Biochemist: The target is an unannotated protein from an unclassified Rathayibacter, possibly just one domain of it.

Target sequence: MGNVLGDLTLDLGWTPFLVESDVLSGWPELVGPDIAERTTAEGIADGTLTVLCESTAWATQLRMLGPEILTRLRAAFPEADITALKFRGPDQPSWKHGIRSVPGRGPRDTFG

Starting minibinder: SFHYEFKSTREELEFIMYRIEEQGIESWDGIERLIRSYIREAEAAGKKVNARRFRYILEFIRRQRQ

In silico complex, binder last:
Amino acid sequence: MGNVLGDLTLDLGWTPFLVESDVLSGWPELVGPDIAERTTAEGIADGTLTVLCESTAWATQLRMLGPEILTRLRAAFPEADITALKFRGPDQPSWKHGIRSVPGRGPRDTFG
Amino acid sequence: SFHYEFKSTREELEFIMYRIEEQGIESWDGIERLIRSYIREAEAAGKKVNARRFRYILEFIRRQRQ
């Protein structure tokens, strides 16, 4: 059977990815539709979950809720070892800095 | 319709690997088409968490190919 299936069955870093994916995919249900609509969970690094917010105002507001959200995250995903939340507003407007990639961008082949 | 009861990304990944072997898929393009078909099925069934997990698996695989 081809090398493709063999590569998929090797643990090529799947374990950290699988834990992260469960957190990112579960974020909308954890925080509810109002927050989920205005945020994107980007990834976990060094125990910190980074969340991109649609505006600086949302990032400021969510930082005030951070301890509550962190408690819920730790209860829901204990194996992720999340110890902190980082809420980011949008990067600089594109007209100032050109196009910027957002970490953890989705699989968007936008012809669809 | 999407009738599967997956509770984690690991379960969805294991399902994909089983289908790859069952269907004899031997190319990365074939694997991507398979995953995209399940994303569409999950979205059509309103299974948003499952669709997001399949999308994350697809993105991870695409990164490994680079």

Structural biologist: Every structure and binding outcome here comes from computational prediction, and none is an experimental measurement.

Biochemist: What do Arg36→Lys, Ile57→Pro and Arg62→Lys do to the starting binder?

Structural biologist: The modelled interface deteriorates, and the binder can no longer be placed reliably. Neither arginine has a lasting contact, while Ile57 grazes the target's Trp14 and Phe17. Proline may disrupt the binder's third helix, but the substitutions aren't separated.

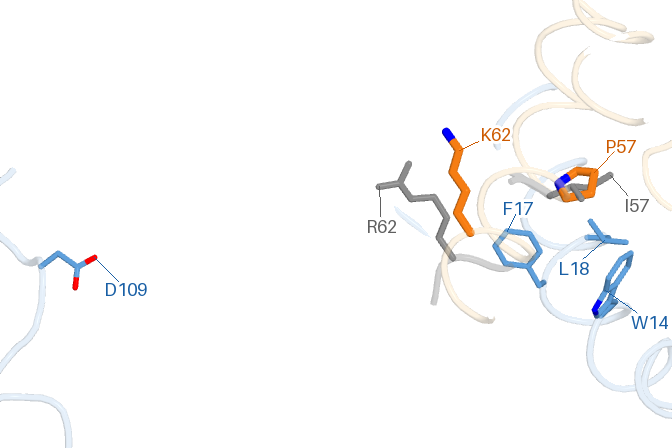
Ile57→Pro and Arg62→Lys with target Trp14, Phe17 and Leu18; old side chains are gray, new ones orange and target residues blue. Dashes in these pictures mark polar contacts in a single prediction; the text goes by what most predictions agree on, which may be fewer bonds.

Biochemist: What about Arg10→Asp, in the first helix?

Structural biologist: It is a poorer predicted binder, with no dependable binding position. Arg10 rests against the target's Leu18. Aspartate is short and negatively charged, and probably cannot replace arginine's long hydrocarbon stem.

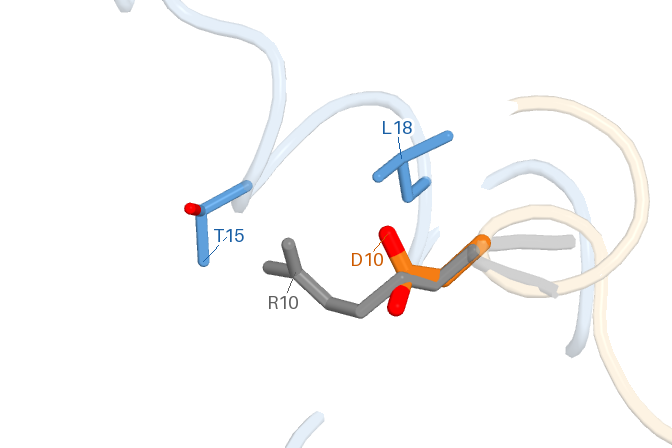
Arg10→Asp with target Thr15 and Leu18.

Biochemist: And Glu5→Lys, in a loop?

Structural biologist: Predicted binding is essentially unchanged. Neither side chain consistently reaches the target, which may explain why reversing the charge matters little. The starting design remains the baseline.

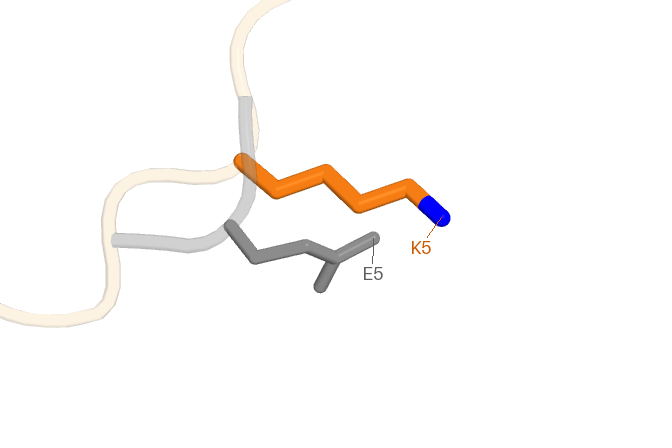
Glu5→Lys, with no target residue nearby.

Biochemist: How does a mutant with Ile20→Met, Arg53→Ala and Ile61→Asn fare?

Structural biologist: The modelled interface deteriorates, and its arrangement becomes uncertain. In the baseline, Ile20 meets the target's Leu5, Arg53 forms a salt bridge with its Asp22, and Ile61 covers its Leu8 and Trp14. Alanine cannot make that bridge and asparagine is polar, though any of the three could be responsible.

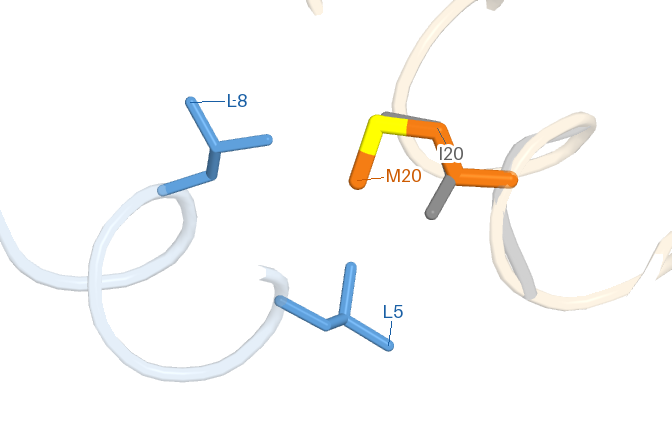
Ile20→Met, overlaid on the baseline pose, with target Leu5 and Leu8.

Biochemist: What does Thr9→Asn do, at the start of the first helix?

Structural biologist: It gives a poorer predicted binder with no reliable placement. Thr9 nestles against the target's Leu18 and Ser21 and hydrogen-bonds to its Ser21 and Asp22, the latter through the binder's backbone too. Asparagine can also hydrogen-bond, but presumably lacks the right shape and threonine's methyl group.

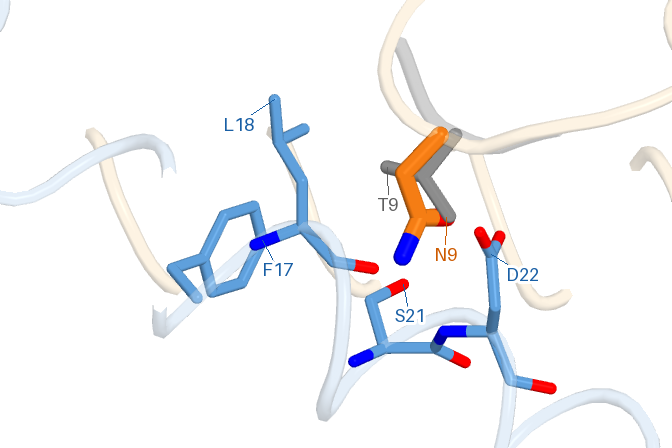
Thr9→Asn, overlaid on the baseline pose, with target Phe17, Leu18, Ser21 and Asp22.

Biochemist: Take Arg10→Trp, Ile31→Met and Arg52→His together.

Structural biologist: The modelled interface deteriorates, leaving the docking in doubt. Besides altering Arg10, this changes Ile31, which touches the target's Val4. Arg52 lies against the target's Ser25 and Pro28, hydrogen-bonds to the Ser25 backbone and pairs with Glu29. Shorter, mostly neutral histidine may not manage that, but its share is unknown.

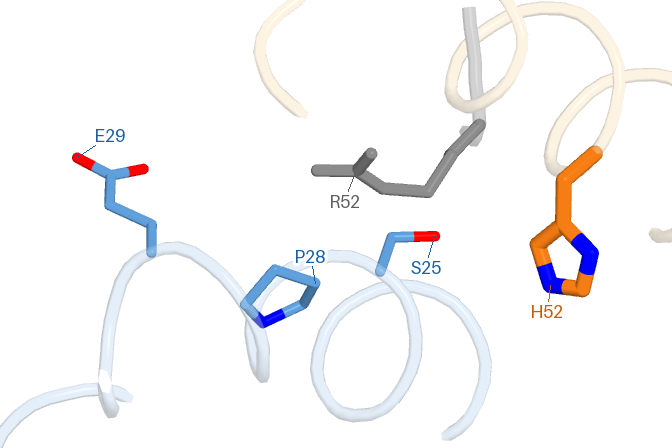
Arg52→His with target Ser25, Pro28 and Glu29.

Biochemist: What about Ser8→Asp, Tyr56→Leu and Ile61→Leu?

Structural biologist: This is a far better predicted binder, and it becomes the baseline. Leu56 keeps tyrosine's contacts with the target's Phe17, Ser21 and Leu24 but drops Ser25. Leu61 keeps the target's Trp14, while both it and binder Trp28 let go of target Leu8. The binder shifts, bringing its Thr9 onto target Phe17 and its Arg52 into a hydrogen bond with the target's Ala41 backbone.

The leucines may allow a closer fit, although no substitution can be credited alone. The gain comes even though binder Asp8 sits near the similarly charged target Asp22, which serine only brushes.

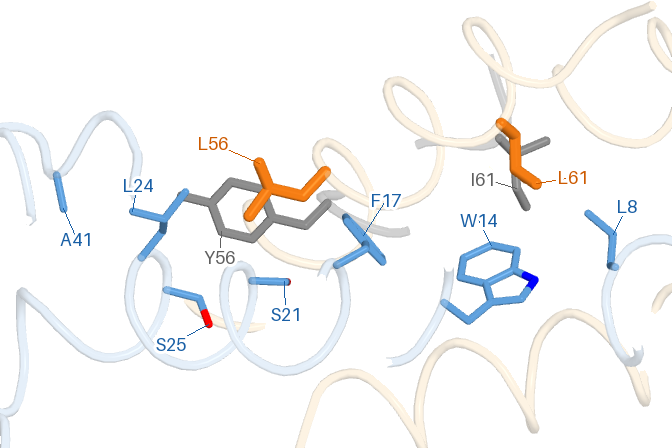
Tyr56→Leu and Ile61→Leu with target Leu8, Trp14, Phe17, Ser21, Leu24 and Ser25.

Biochemist: And Glu21→Lys, in the first helix?

Structural biologist: The modelled interface improves, so the lysine is carried forward. Glu21 has no lasting contact in the shifted pose, whereas lysine reaches the target's Leu5, plausibly helped by its longer hydrocarbon chain.

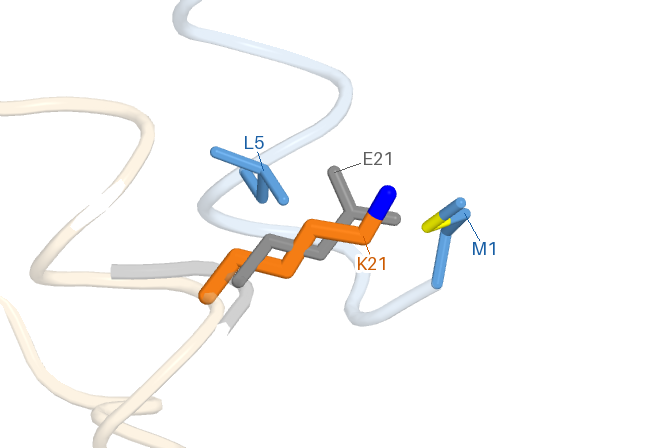
Glu21→Lys with target Met1 and Leu5.

Biochemist: What does Ala44→Glu do in the second helix?

Structural biologist: It makes a better predicted binder and joins the baseline. Neither residue engages the target, so the effect seems indirect. Binder Arg53 trades a hydrogen bond to target Ser25 for a renewed salt bridge with Asp22, though why is unclear.

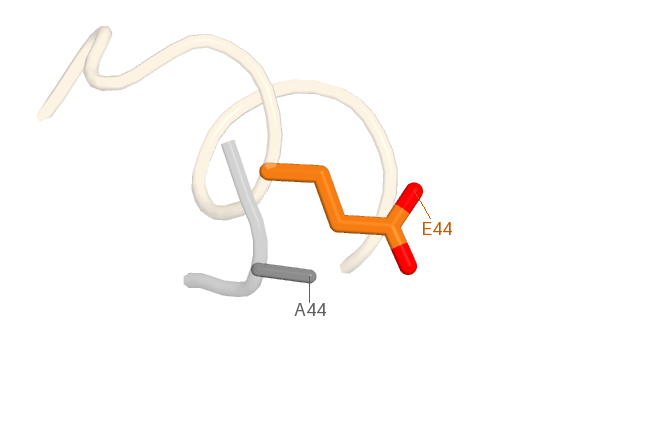
Ala44→Glu, with no target residue nearby.

Biochemist: And Glu41→Lys, in the same helix?

Structural biologist: The modelled interface holds about level. Neither residue maintains a target contact, and the baseline keeps glutamate.

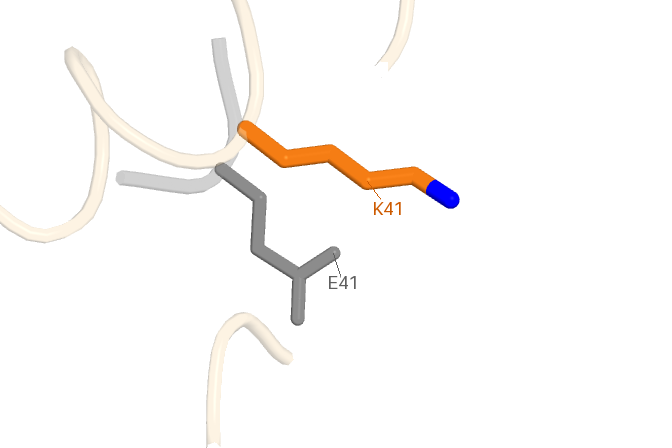
Glu41→Lys, with no target residue nearby.

Biochemist: How about Glu12→Ile, Gln23→Asn and Val49→Leu?

Structural biologist: The modelled interface deteriorates sharply. Binder positions 12 and 23 stay clear of the target, while Leu49 presses on target Ser25, which valine only skims. Binder Leu13 gains target Leu18, but binder Thr9 loses Phe17 and Arg53 loses its salt bridge. Those losses may outweigh the added packing.

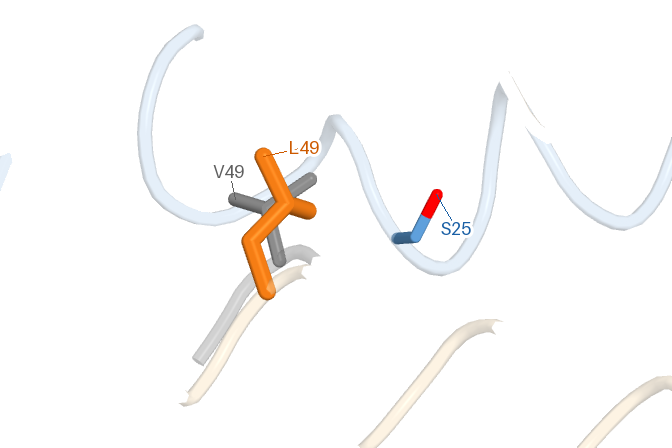
Val49→Leu with target Ser25.

Biochemist: What does Val49→Leu do alone?

Structural biologist: It yields a poorer predicted binder, though less drastically than the triple mutant. Leucine again contacts target Ser25 more fully, so extra hydrophobic bulk beside that small polar residue appears unhelpful.

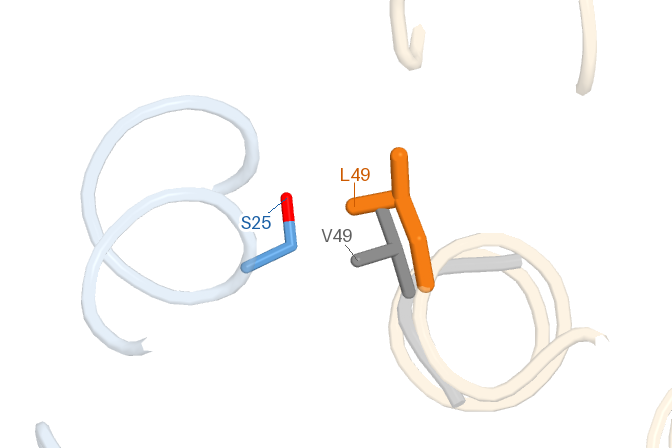
Val49→Leu alone, with target Ser25.

Biochemist: And Lys47→Asp, in the loop before the third helix?

Structural biologist: The modelled interface deteriorates. Neither side chain holds on to the target, and binder Met17 actually gains a contact with target Thr9. The contacts don't account for the decline.

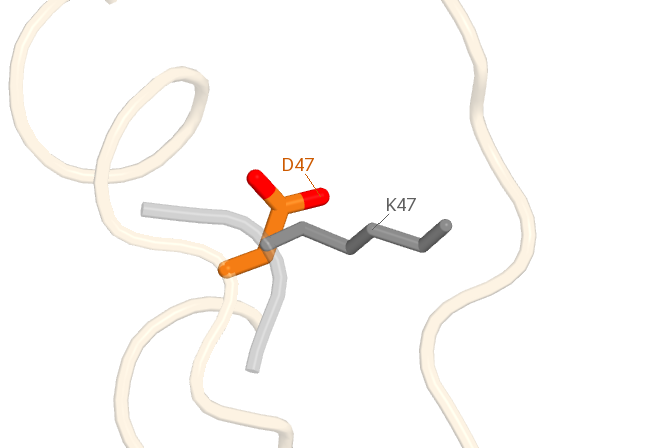
Lys47→Asp, with no target residue nearby.

Biochemist: Suppose Gln23→Asn, Lys47→Asp and Val49→Leu are combined?

Structural biologist: That is a poorer predicted binder too. Only Leu49 touches the target, at Ser25, and binder Arg53 loses its bridge to Asp22. Two of these substitutions are unfavorable individually, while Gln23→Asn is never isolated.

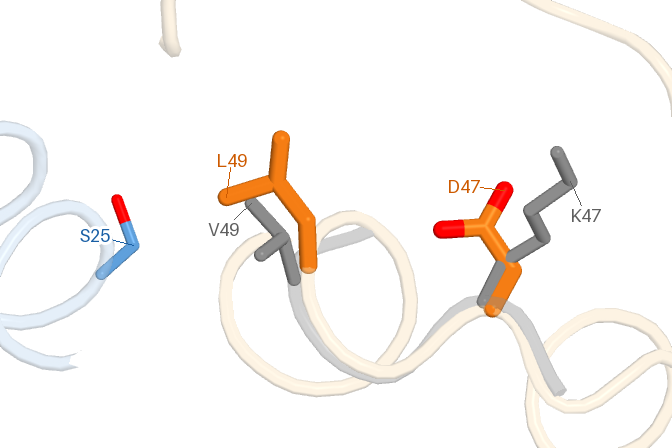
Val49→Leu and Lys47→Asp with target Ser25, the baseline binder overlaid on the mutant's pose.

Biochemist: What about Phe60→Tyr, in the third helix?

Structural biologist: The modelled interface deteriorates. Both rings lie against the target's Trp14 and Phe17, so no contact is lost. The added hydroxyl may be awkward to accommodate in such nonpolar surroundings.

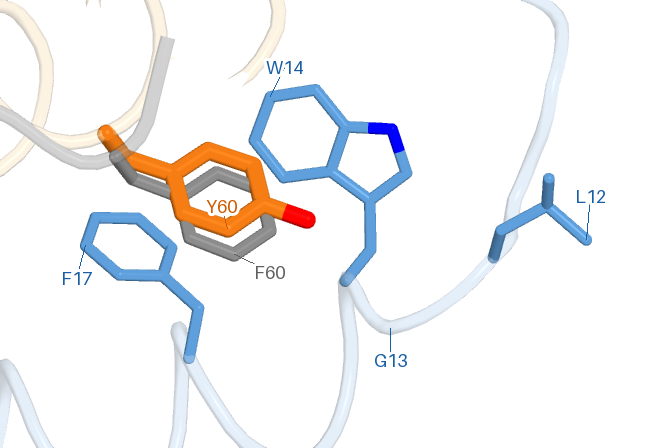
Phe60→Tyr with target Leu12, Gly13, Trp14 and Phe17.

Biochemist: And Leu13→Phe, in the first helix?

Structural biologist: The mutant is a poorer predicted binder. Phenylalanine keeps leucine's contact with target Trp14, but binder Leu61 loses that tryptophan, and binder Phe60 picks up target Gly13. The bigger ring may crowd its neighbors.

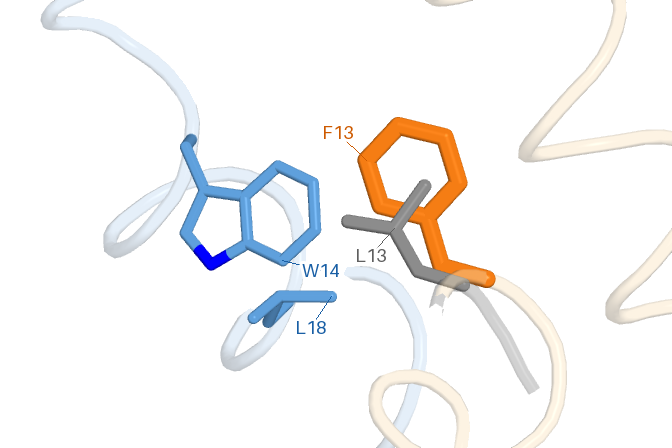
Leu13→Phe with target Trp14 and Leu18.

Biochemist: What happens with Thr9→Asn, Glu26→Ala and Ile31→Val?

Structural biologist: The modelled interface deteriorates greatly, and no trustworthy arrangement emerges. In the baseline, Glu26 grazes target Met1 and Val4, Ile31 meets Val4, and Thr9 combines packing with hydrogen bonds. Thr9→Asn is a likely contributor, given its earlier result alone, but the two shorter side chains may also matter.

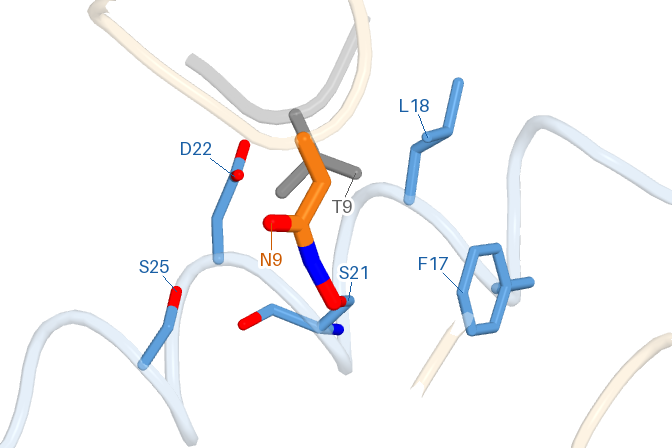
Thr9→Asn with target Phe17, Leu18, Ser21, Asp22 and Ser25.

Biochemist: What about Asp8→Leu, just before the first helix?

Structural biologist: It is a far poorer predicted binder, with no convincing placement, despite removing the negative charge near target Asp22. Both serine and aspartate here are compatible with a defined complex, and both can cap a helix's beginning. Leucine cannot, so it may unsettle the neighboring binder Thr9.

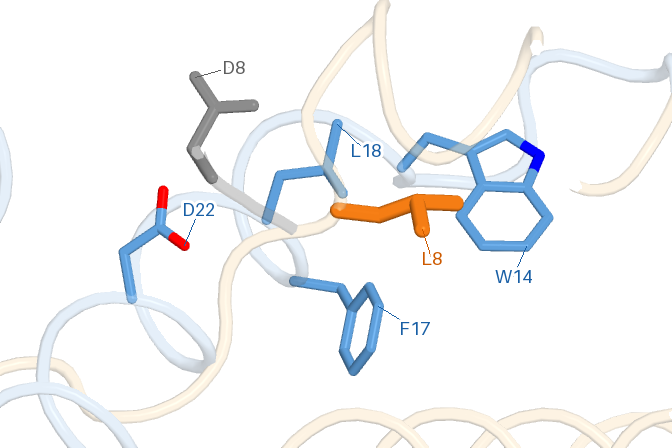
Asp8→Leu, overlaid on the baseline pose, with target Trp14, Phe17, Leu18 and Asp22.

Biochemist: Which design is best overall?

Structural biologist: The one carrying Ser8→Asp, Glu21→Lys, Ala44→Glu, Tyr56→Leu and Ile61→Leu. It is a far better predicted binder than the start, with a confidently modelled interface. There, Leu61 again reaches target Leu8, while Lys21's contact with target Leu5 does not persist.

Final sequence: SFHYEFKDTREELEFIMYRIKEQGIESWDGIERLIRSYIREAEEAGKKVNARRFRLILEFLRRQRQ

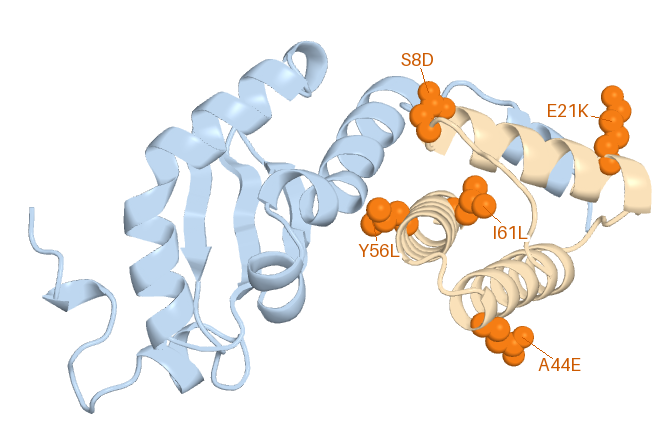
The final complex, with the target pale blue, the binder pale orange and side chains differing from the start as orange spheres.

Biochemist: So what does this target want from a binder?

Structural biologist: The predictions favor nonpolar coverage of its helical face. Binder Leu13, Phe60 and Leu61 surround target Trp14, while Leu56, Ile57 and Phe60 meet target Phe17. Binder Met17, Ile20, Trp28 and Ile31 cover the target's Val4, Leu5 and Leu8.

On the polar side, they favor binder threonine at 9, bonding to target Ser21 and Asp22, with a small polar residue at 8 and arginine at 10 against target Leu18. Binder Arg52 reaches the target's Ala41 backbone and Arg53 pairs with its Asp22, although neither is varied alone. Lysine at binder position 21 and glutamate at 44 also help predicted binding.

In the binder, the predictions argue against extra bulk at 13 or 49, a hydroxyl at 60, leucine at 8, asparagine at 9, and aspartate at 10 or 47.